Side-chain replacements in a nanobody against a DUF4286 family protein

The target is a DUF4286 family protein from the Bacteroidota/Chlorobiota group: MIYEVTVRVESHRNGDWVMWIHPHVSRVLATGCFHKATVEQALTNEPADIYEYVIRYSFCHLNDFYRYERDHAAAMRLEGIQFFGNAISATRRLLKQIS

The starting nanobody, numbered sequentially along its chain, is: DVQLVESGGGLVQPGGSLRLSCAYSGSSLSLLSMDWYRQAPGKERELVAGILLYGPNYADSTNYADSVKGRFTISRDSAKNTVYLQMNSLKPEDTAVYYCNAVVREGSVYELYWGQGTQVTVSS

Predicted starting complex, target first:
Amino acid sequence: MIYEVTVRVESHRNGDWVMWIHPHVSRVLATGCFHKATVEQALTNEPADIYEYVIRYSFCHLNDFYRYERDHAAAMRLEGIQFFGNAISATRRLLKQIS
Amino acid sequence: DVQLVESGGGLVQPGGSLRLSCAYSGSSLSLLSMDWYRQAPGKERELVAGILLYGPNYADSTNYADSVKGRFTISRDSAKNTVYLQMNSLKPEDTAVYYCNAVVREGSVYELYWGQGTQVTVSS
């Protein structure tokens, strides 16, 4: 199962975000709720002043995600808000692999 | 292929000291963090201390649980991908199984690894 976070970053903060995201993902994984993550840049049709990234966190059981949302999600989201404010925005969804 | 190996646990009297080691034996991937957790019987696993690595040009960042500040010190040997937990002024409430974990990045992929744990017992 995948917890997907799509992040849109204003171009003037992109350099900071690219450096910041590595330790941030590390802290999310260190909670033990997810065992793997990937970070990719979206290359399709973005406004000139916006970069888009997709972070995908892998988990085995839906209860791992519920534990993350209960115990950690607010703190992890606050990290982004405190450092970037309105220069970033995020959307989130859960994905299940077909089969 | 990839392992975390904890060592240095044992039995010690109150007020004593122990030094735990956690060695990451994988390929030369970039480590992002190595953390120590502990779990006492009937308790939830809790963070003890962590070291966050911001890549080759950044200084390491350490974090400690309030219950161990001033008594425990986390450090690393970057040449060996090894993290140490120096535990001083040990108390009976420090008795637990101590686990290390590591977050490793290769390209766009991040992975979490856990060790098997090492027992620390503080008793008269």

All structures and binding effects here are computed predictions, and experiments might show otherwise.

1. The first round makes the replacement L32M in the binder's CDR1, where Leu32 rests against target helix residues His22 and Ser26. In the L32M variant, predicted recognition of the target is greatly improved, and it becomes the current lead. Met32 keeps only the His22 contact. Binder Leu112 gains contact with target Gly32, while binder Ser33 and Ser108 lose hydrogen bonds. These changes do not readily explain the gain.

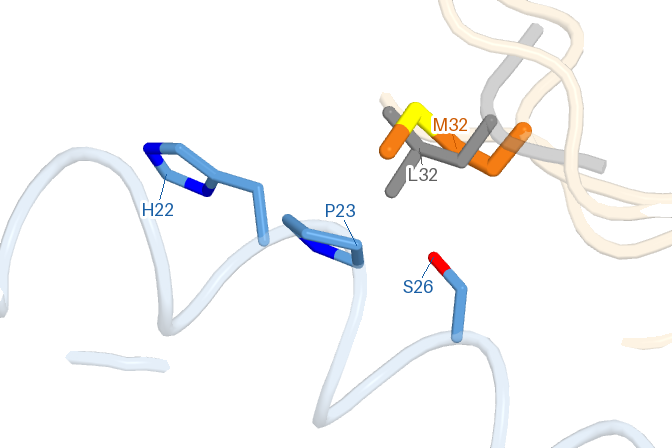
L32M beside target His22, Pro23 and Ser26, with the old side chain gray, the new one orange and target residues blue. Dashes in these pictures mark polar contacts in a single prediction; the text counts only contacts that most of the models share.

2. S33I changes a CDR1 serine that only grazes target Ser26 and Ala30. The binder bearing S33I is predicted to engage the target far less tightly than the current lead does. Ile33 packs against target Ser26, Arg27 and Ala30, but binder Glu44 loses its salt bridge to target Arg70, and binder Asn101 its hydrogen bond to the Ala30 backbone. The added packing may not repay these losses.

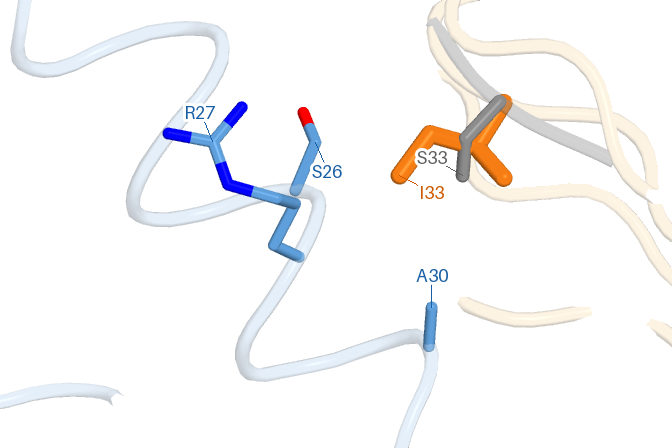
S33I beside target Ser26, Arg27 and Ala30.

3. Y54F+Y58L+Y110W replaces three tyrosines. In CDR2, Tyr54 touches target Pro23 and Tyr58 has no stable contact. In CDR3, Tyr110 hydrogen-bonds to target His22 and lies against His22, Val25, Ala37 and Val39. The combination probably leaves the binder holding the target much less tightly, as modelled. Phe54 and Leu58 behave like their predecessors, while Trp110 keeps the packing and adds target Ser26. The contacts reveal no clear culprit.

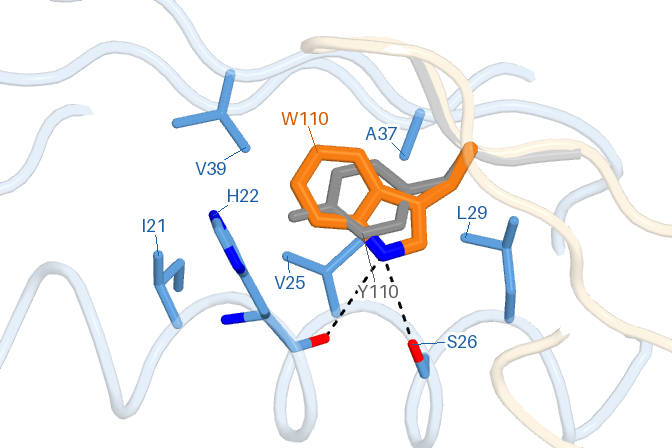
Y110W among target Ile21, His22, Val25, Ser26, Leu29, Ala37 and Val39.

4. L52G+Y58F+N101W alters CDR2 Leu52, which touches target Pro23, the unengaged Tyr58, and CDR3 Asn101, which bonds to the backbone of target Ala30. In this variant, predicted recognition is poorer than in the current lead. Phe58 reaches target Met19 and Trp20, and Trp101 meets target Gly32, but Gly52 has no lasting contact. The lost packing and hydrogen bond may outweigh the new aromatic contacts.

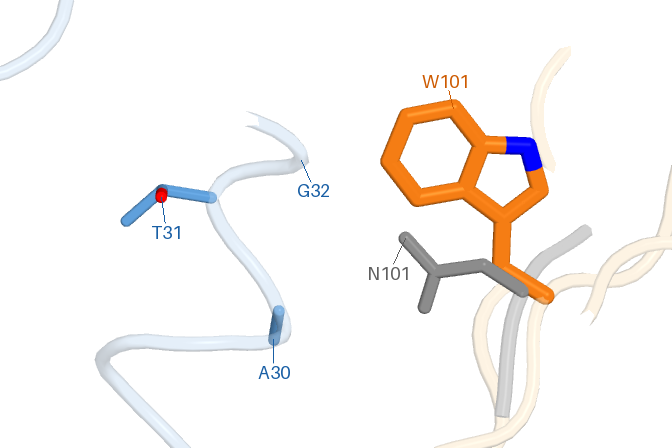
N101W beside target Ala30, Thr31 and Gly32.

5. Y110T shortens the binder tyrosine that spans from target helix residues His22 and Val25 to strand residues Ala37 and Val39. The binder bearing Y110T is expected to engage the target far less tightly than the current lead does. Thr110 keeps the backbone pairing with Ala37 and touches target Val25 and Leu29, but loses His22 and Val39. This suggests that the position needs a longer side chain.

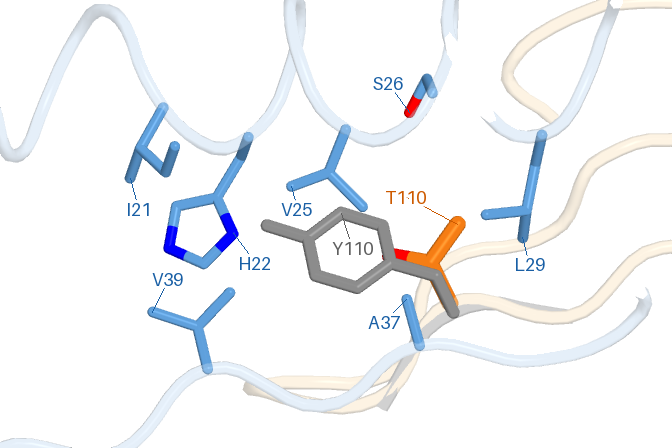
Y110T among target His22, Val25, Leu29, Ala37 and Val39.

6. S108D+E111V changes CDR3, where Ser108 pairs backbone to backbone with target Val39 and Glu111 brushes target Leu29, His35 and Lys36. By prediction, the pair leaves the binder holding the target much less tightly. Val111 stays peripheral, while Asp108 loses the backbone bond. A carboxylate near target Glu40 may unsettle the pairing, although neither replacement is tested alone.

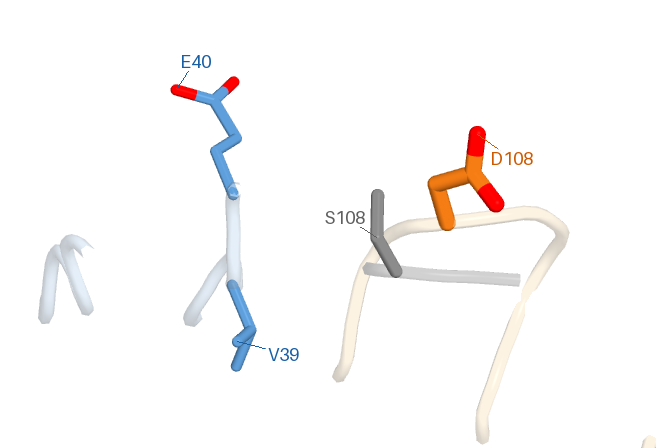
S108D beside target Val39 and Glu40.

7. Y110S+L112F replaces the helix-to-strand bridge of binder Tyr110 along with CDR3 Leu112, which touches target Gly32 and His35 and pairs with the His35 backbone. In this variant, computed recognition is far poorer than in the current lead. No reliable bound arrangement emerges. Harm from shortening residue 110 would agree with round 5, but Phe112 may also contribute.

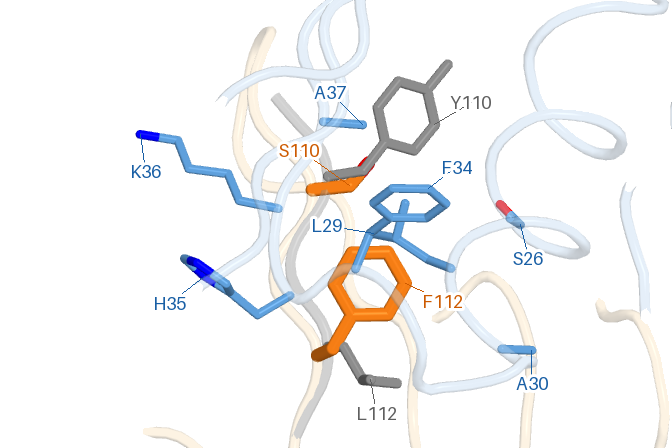
Y110S+L112F laid onto the earlier design's pose, near target Ser26, Leu29, His35 and Ala37.

8. D35F+N101V+V103N centers on target Ala30. Binder Asp35 grazes it, Asn101 bonds to its backbone, and Val103 covers it together with target Ser26 and Leu29. The binder bearing these replacements is predicted to engage the target far less tightly than the current lead does. Its placement is too uncertain to assign contacts. Crowding at position 35 or polarity at 103 could disturb this largely nonpolar patch.

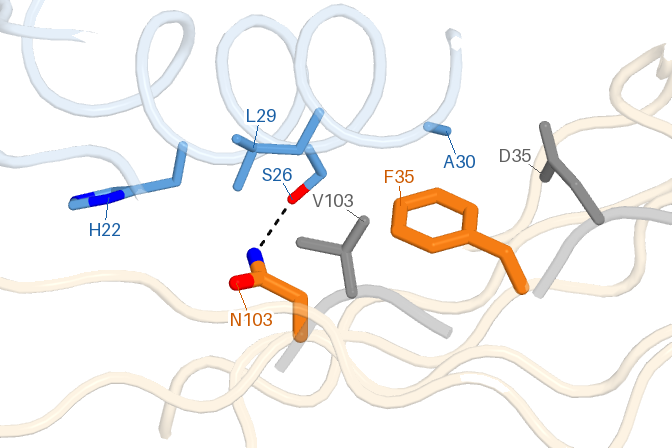
V103N and D35F near target His22, Ser26, Leu29 and Ala30.

9. R105Q+S108G alters CDR3 Arg105, which leans on target His22, and Ser108, the backbone partner of target Val39. The modelled binder probably holds the target less tightly as a result. Gln105 scarcely reaches His22, although Gly108 keeps the pairing and binder Val109 gains target Thr38. Reduced histidine packing and a more flexible loop are both plausible costs.

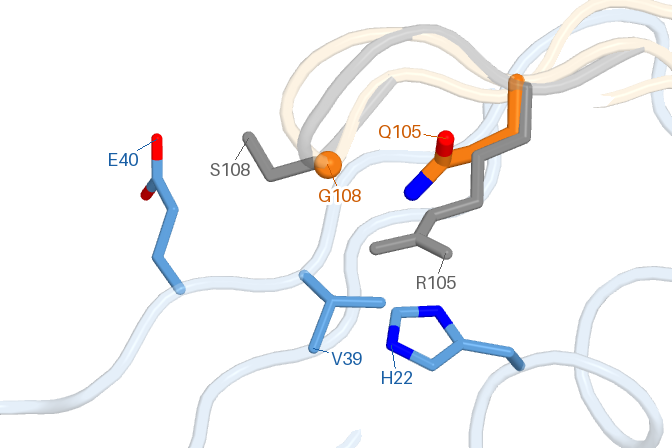
R105Q+S108G near target His22, Val39 and Glu40.

10. V103Y enlarges the CDR3 valine seated on target Ser26, Leu29 and Ala30. In the V103Y variant, predicted recognition is far poorer than in the current lead. The binder cannot be placed with confidence. A likely reason is that the ring does not fit where valine already sits close to the helix.

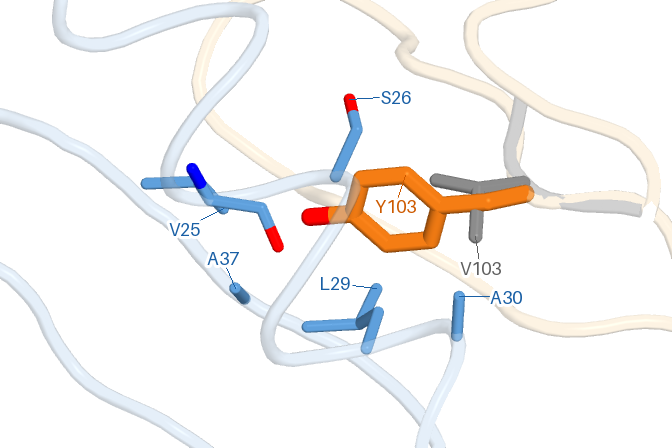
V103Y laid onto the earlier design's pose, near target Val25, Ser26, Leu29, Ala30 and Ala37.

11. M32F+D35N changes binder Met32, which contacts target His22, and Asp35, at the edge of target Ala30. The binder bearing both is expected to engage the target less tightly than the current lead does. Phe32 spreads onto target Pro23 and Ser26, and Asn35 remains marginal. Binder Val103 and Leu112 lose target Ala30 and Gly32 respectively, so the ring may gain its contacts at the expense of CDR3.

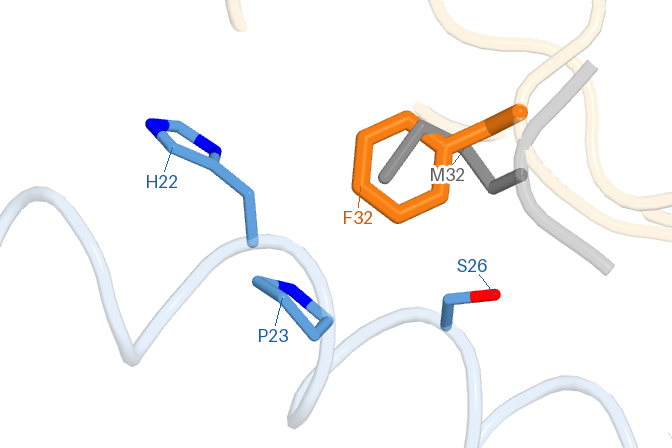
M32F beside target His22, Pro23 and Ser26.

12. S33I+L52E+Y110Q alters binder Ser33, near target Ser26 and Ala30; Leu52, on target Pro23; and Tyr110, between the target's helix and strand. Together they leave the binder holding the target more tightly in the prediction, and this becomes the current lead. Ile33 packs as in round 2, Glu52 forms a salt bridge with target Arg27, and Gln110 hydrogen-bonds to target His22 and the backbone of His22 and Ser26. Since S33I alone fares badly, its partners evidently matter. Glu52 may satisfy the arginine that Ile33 partly covers, and glutamine may supply the reach that threonine lacks.

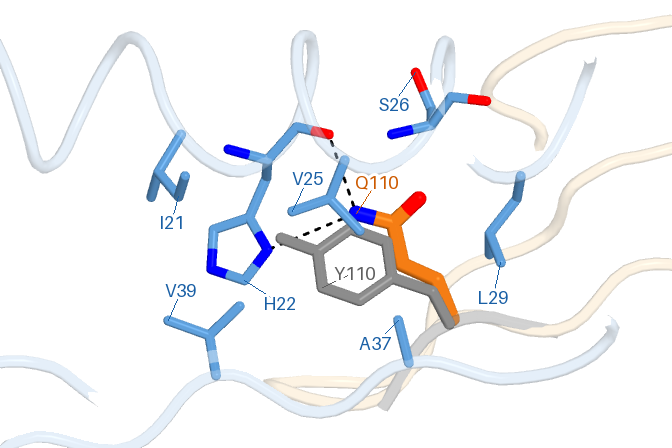
Y110Q among target His22, Val25, Ser26, Ala37 and Val39.

13. Y54S+R105L+V109Q replaces binder Tyr54, on target Pro23; Arg105, now also hydrogen-bonded to target His22; and Val109, against target Lys36. In this variant, computed recognition is poorer than in the current lead. Gln109 bonds to Lys36 and touches target Thr38, but Ser54 hardly reaches Pro23, and Leu105 meets His22 without a hydrogen bond. As in round 9, losing the arginine is a possible cause.

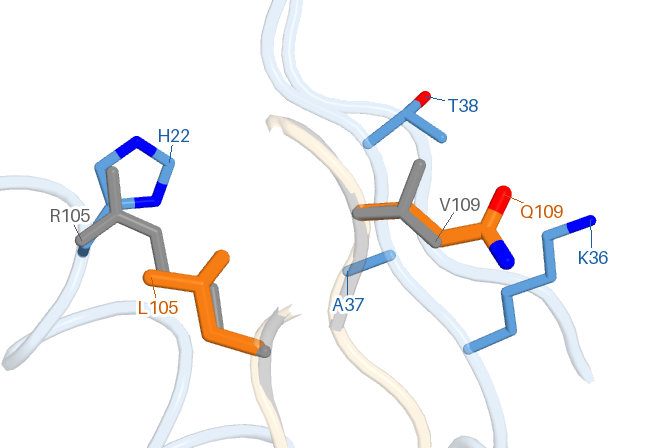
V109Q and R105L near target His22, Lys36, Ala37 and Thr38.

14. D35N removes the charge from the CDR1 aspartate that skims target Ala30. The binder bearing D35N is predicted to engage the target about as tightly as the current lead does, and the replacement is not kept. Asn35 remains marginal, which may explain the tolerance. Binder Glu44 and Leu112 regain target Arg70 and Gly32 respectively, without evident benefit.

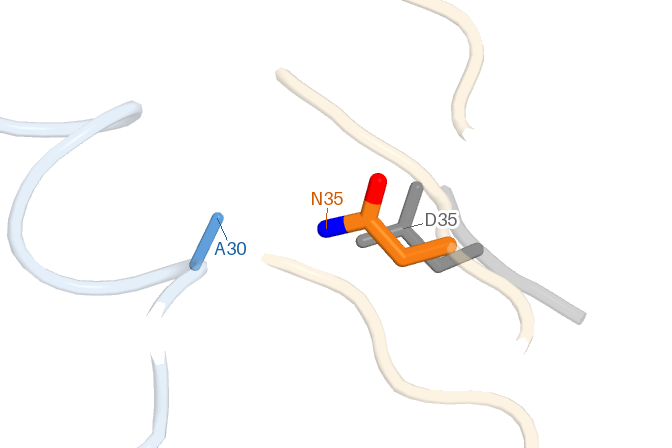
D35N beside target Ala30.

15. D35Y+E111D changes that same aspartate and binder Glu111, which now lies along target Lys36. The pair probably leaves the modelled binder holding the target less tightly. Tyr35 packs against target Ala30, while Asp111 falls almost out of reach of Lys36. The cost could come from bulk at position 35 or lost length at 111.

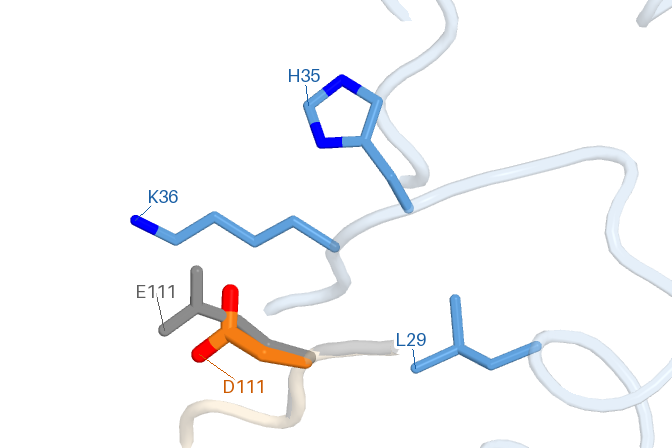
E111D near target Leu29, His35 and Lys36.

16. I33T+E52F+V109T replaces binder Ile33 and Glu52, which both contact target Arg27, and Val109, on target Lys36. In this variant, predicted recognition is poorer than in the current lead. Thr33 retains only target Ser26, Phe52 touches Arg27 without a salt bridge, and Thr109 adds target Thr38. Binder Gln110 also loses a bond to target His22. A weaker grip on Arg27 is a reasonable explanation.

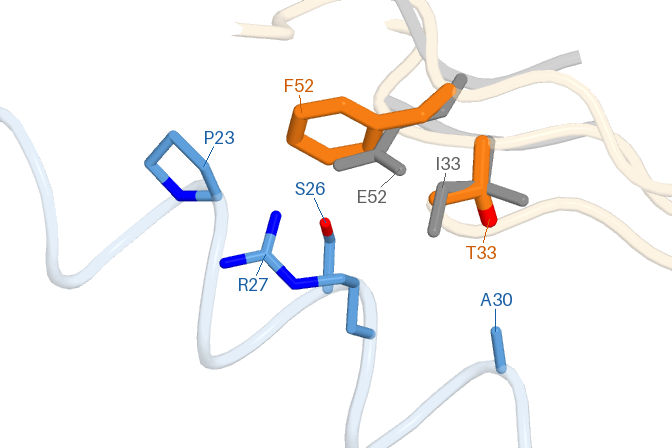
I33T and E52F near target Pro23, Ser26, Arg27 and Ala30.

17. Y54P+N101T changes binder Tyr54, on target Pro23, and Asn101, which has no stable contact in the current lead. The binder bearing both is predicted to engage the target more tightly, and it becomes the current lead. Neither new residue touches the target steadily. In the binder framework, Tyr37 bonds to the backbone of target Thr31, and Glu44 regains target Arg70 while approaching the like-charged Asp71. Binder Gln110 loses its bond to the target His22 side chain. The benefit may be indirect, arising from loop shape or seating.

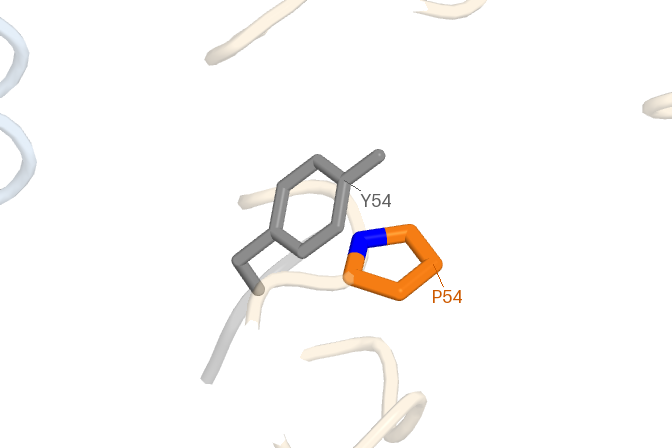
Y54P with the old binder laid onto the new pose and no target residue close enough to draw.

18. S108G+Q110F+L112K alters the CDR3 residues paired with the backbone of target Val39, Ala37 and His35. Gln110 also bonds to the target helix backbone. By prediction, the set leaves the binder holding the target less tightly. The strand pairing survives and Lys112 adds target Leu29, but Phe110 cannot make the helix hydrogen bonds. Binder Arg105 loses its bond to target His22, and Val109 and Glu111 leave target Lys36. Backbone pairing apparently cannot offset these losses.

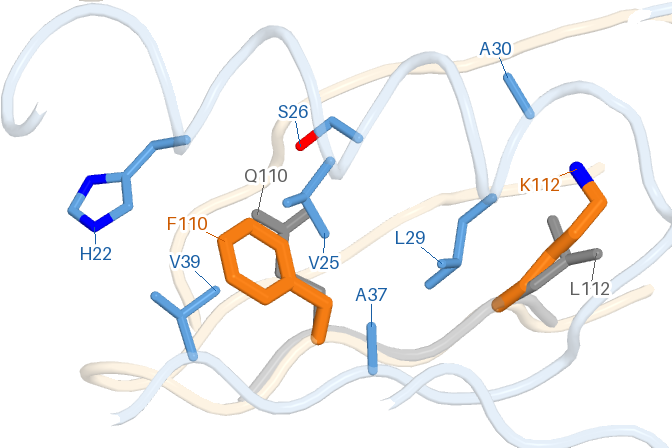
Q110F and L112K near target His22, Val25, Ser26, Leu29 and Ala37.

The best design comes from round 17, carries L32M+S33I+L52E+Y54P+N101T+Y110Q, and is predicted to bind far more tightly than the starting nanobody: DVQLVESGGGLVQPGGSLRLSCAYSGSSLSLMIMDWYRQAPGKERELVAGIELPGPNYADSTNYADSVKGRFTISRDSAKNTVYLQMNSLKPEDTAVYYCTAVVREGSVQELYWGQGTQVTVSS

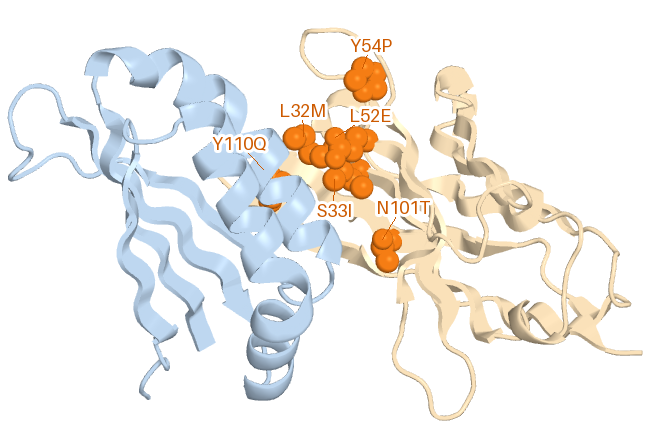
The final complex, with the target pale blue, the binder pale orange and side chains that differ from the start as orange spheres.

The predictions favor a binder that grips a target strand and the neighboring helix together. Along the strand, binder Ser108, Gln110 and Leu112 pair with the backbone of target Val39, Ala37 and His35, while binder Val109 and Glu111 pack against target Lys36. Against the helix, they favor a flexible methionine at binder position 32, a compact nonpolar valine at 103, and arginine at 105 beside target His22.

Nonpolar Ile33 and acidic Glu52 around target Arg27 are favored as a set with the long, polar Gln110. Binder Pro54 and Thr101 are favored as a pair despite lacking steady contacts, and framework Tyr37 and Glu44 add polar links to the target.

The predictions disfavor a short side chain at binder position 110, tyrosine at 103, and Ile33 without its partners. On the weaker evidence of combined replacements, they also discourage aromatic rings at 32 or 35, aspartate or glycine at 108, and removal of Arg105. Added contacts at one position often fail to improve predicted binding when established ones are lost elsewhere.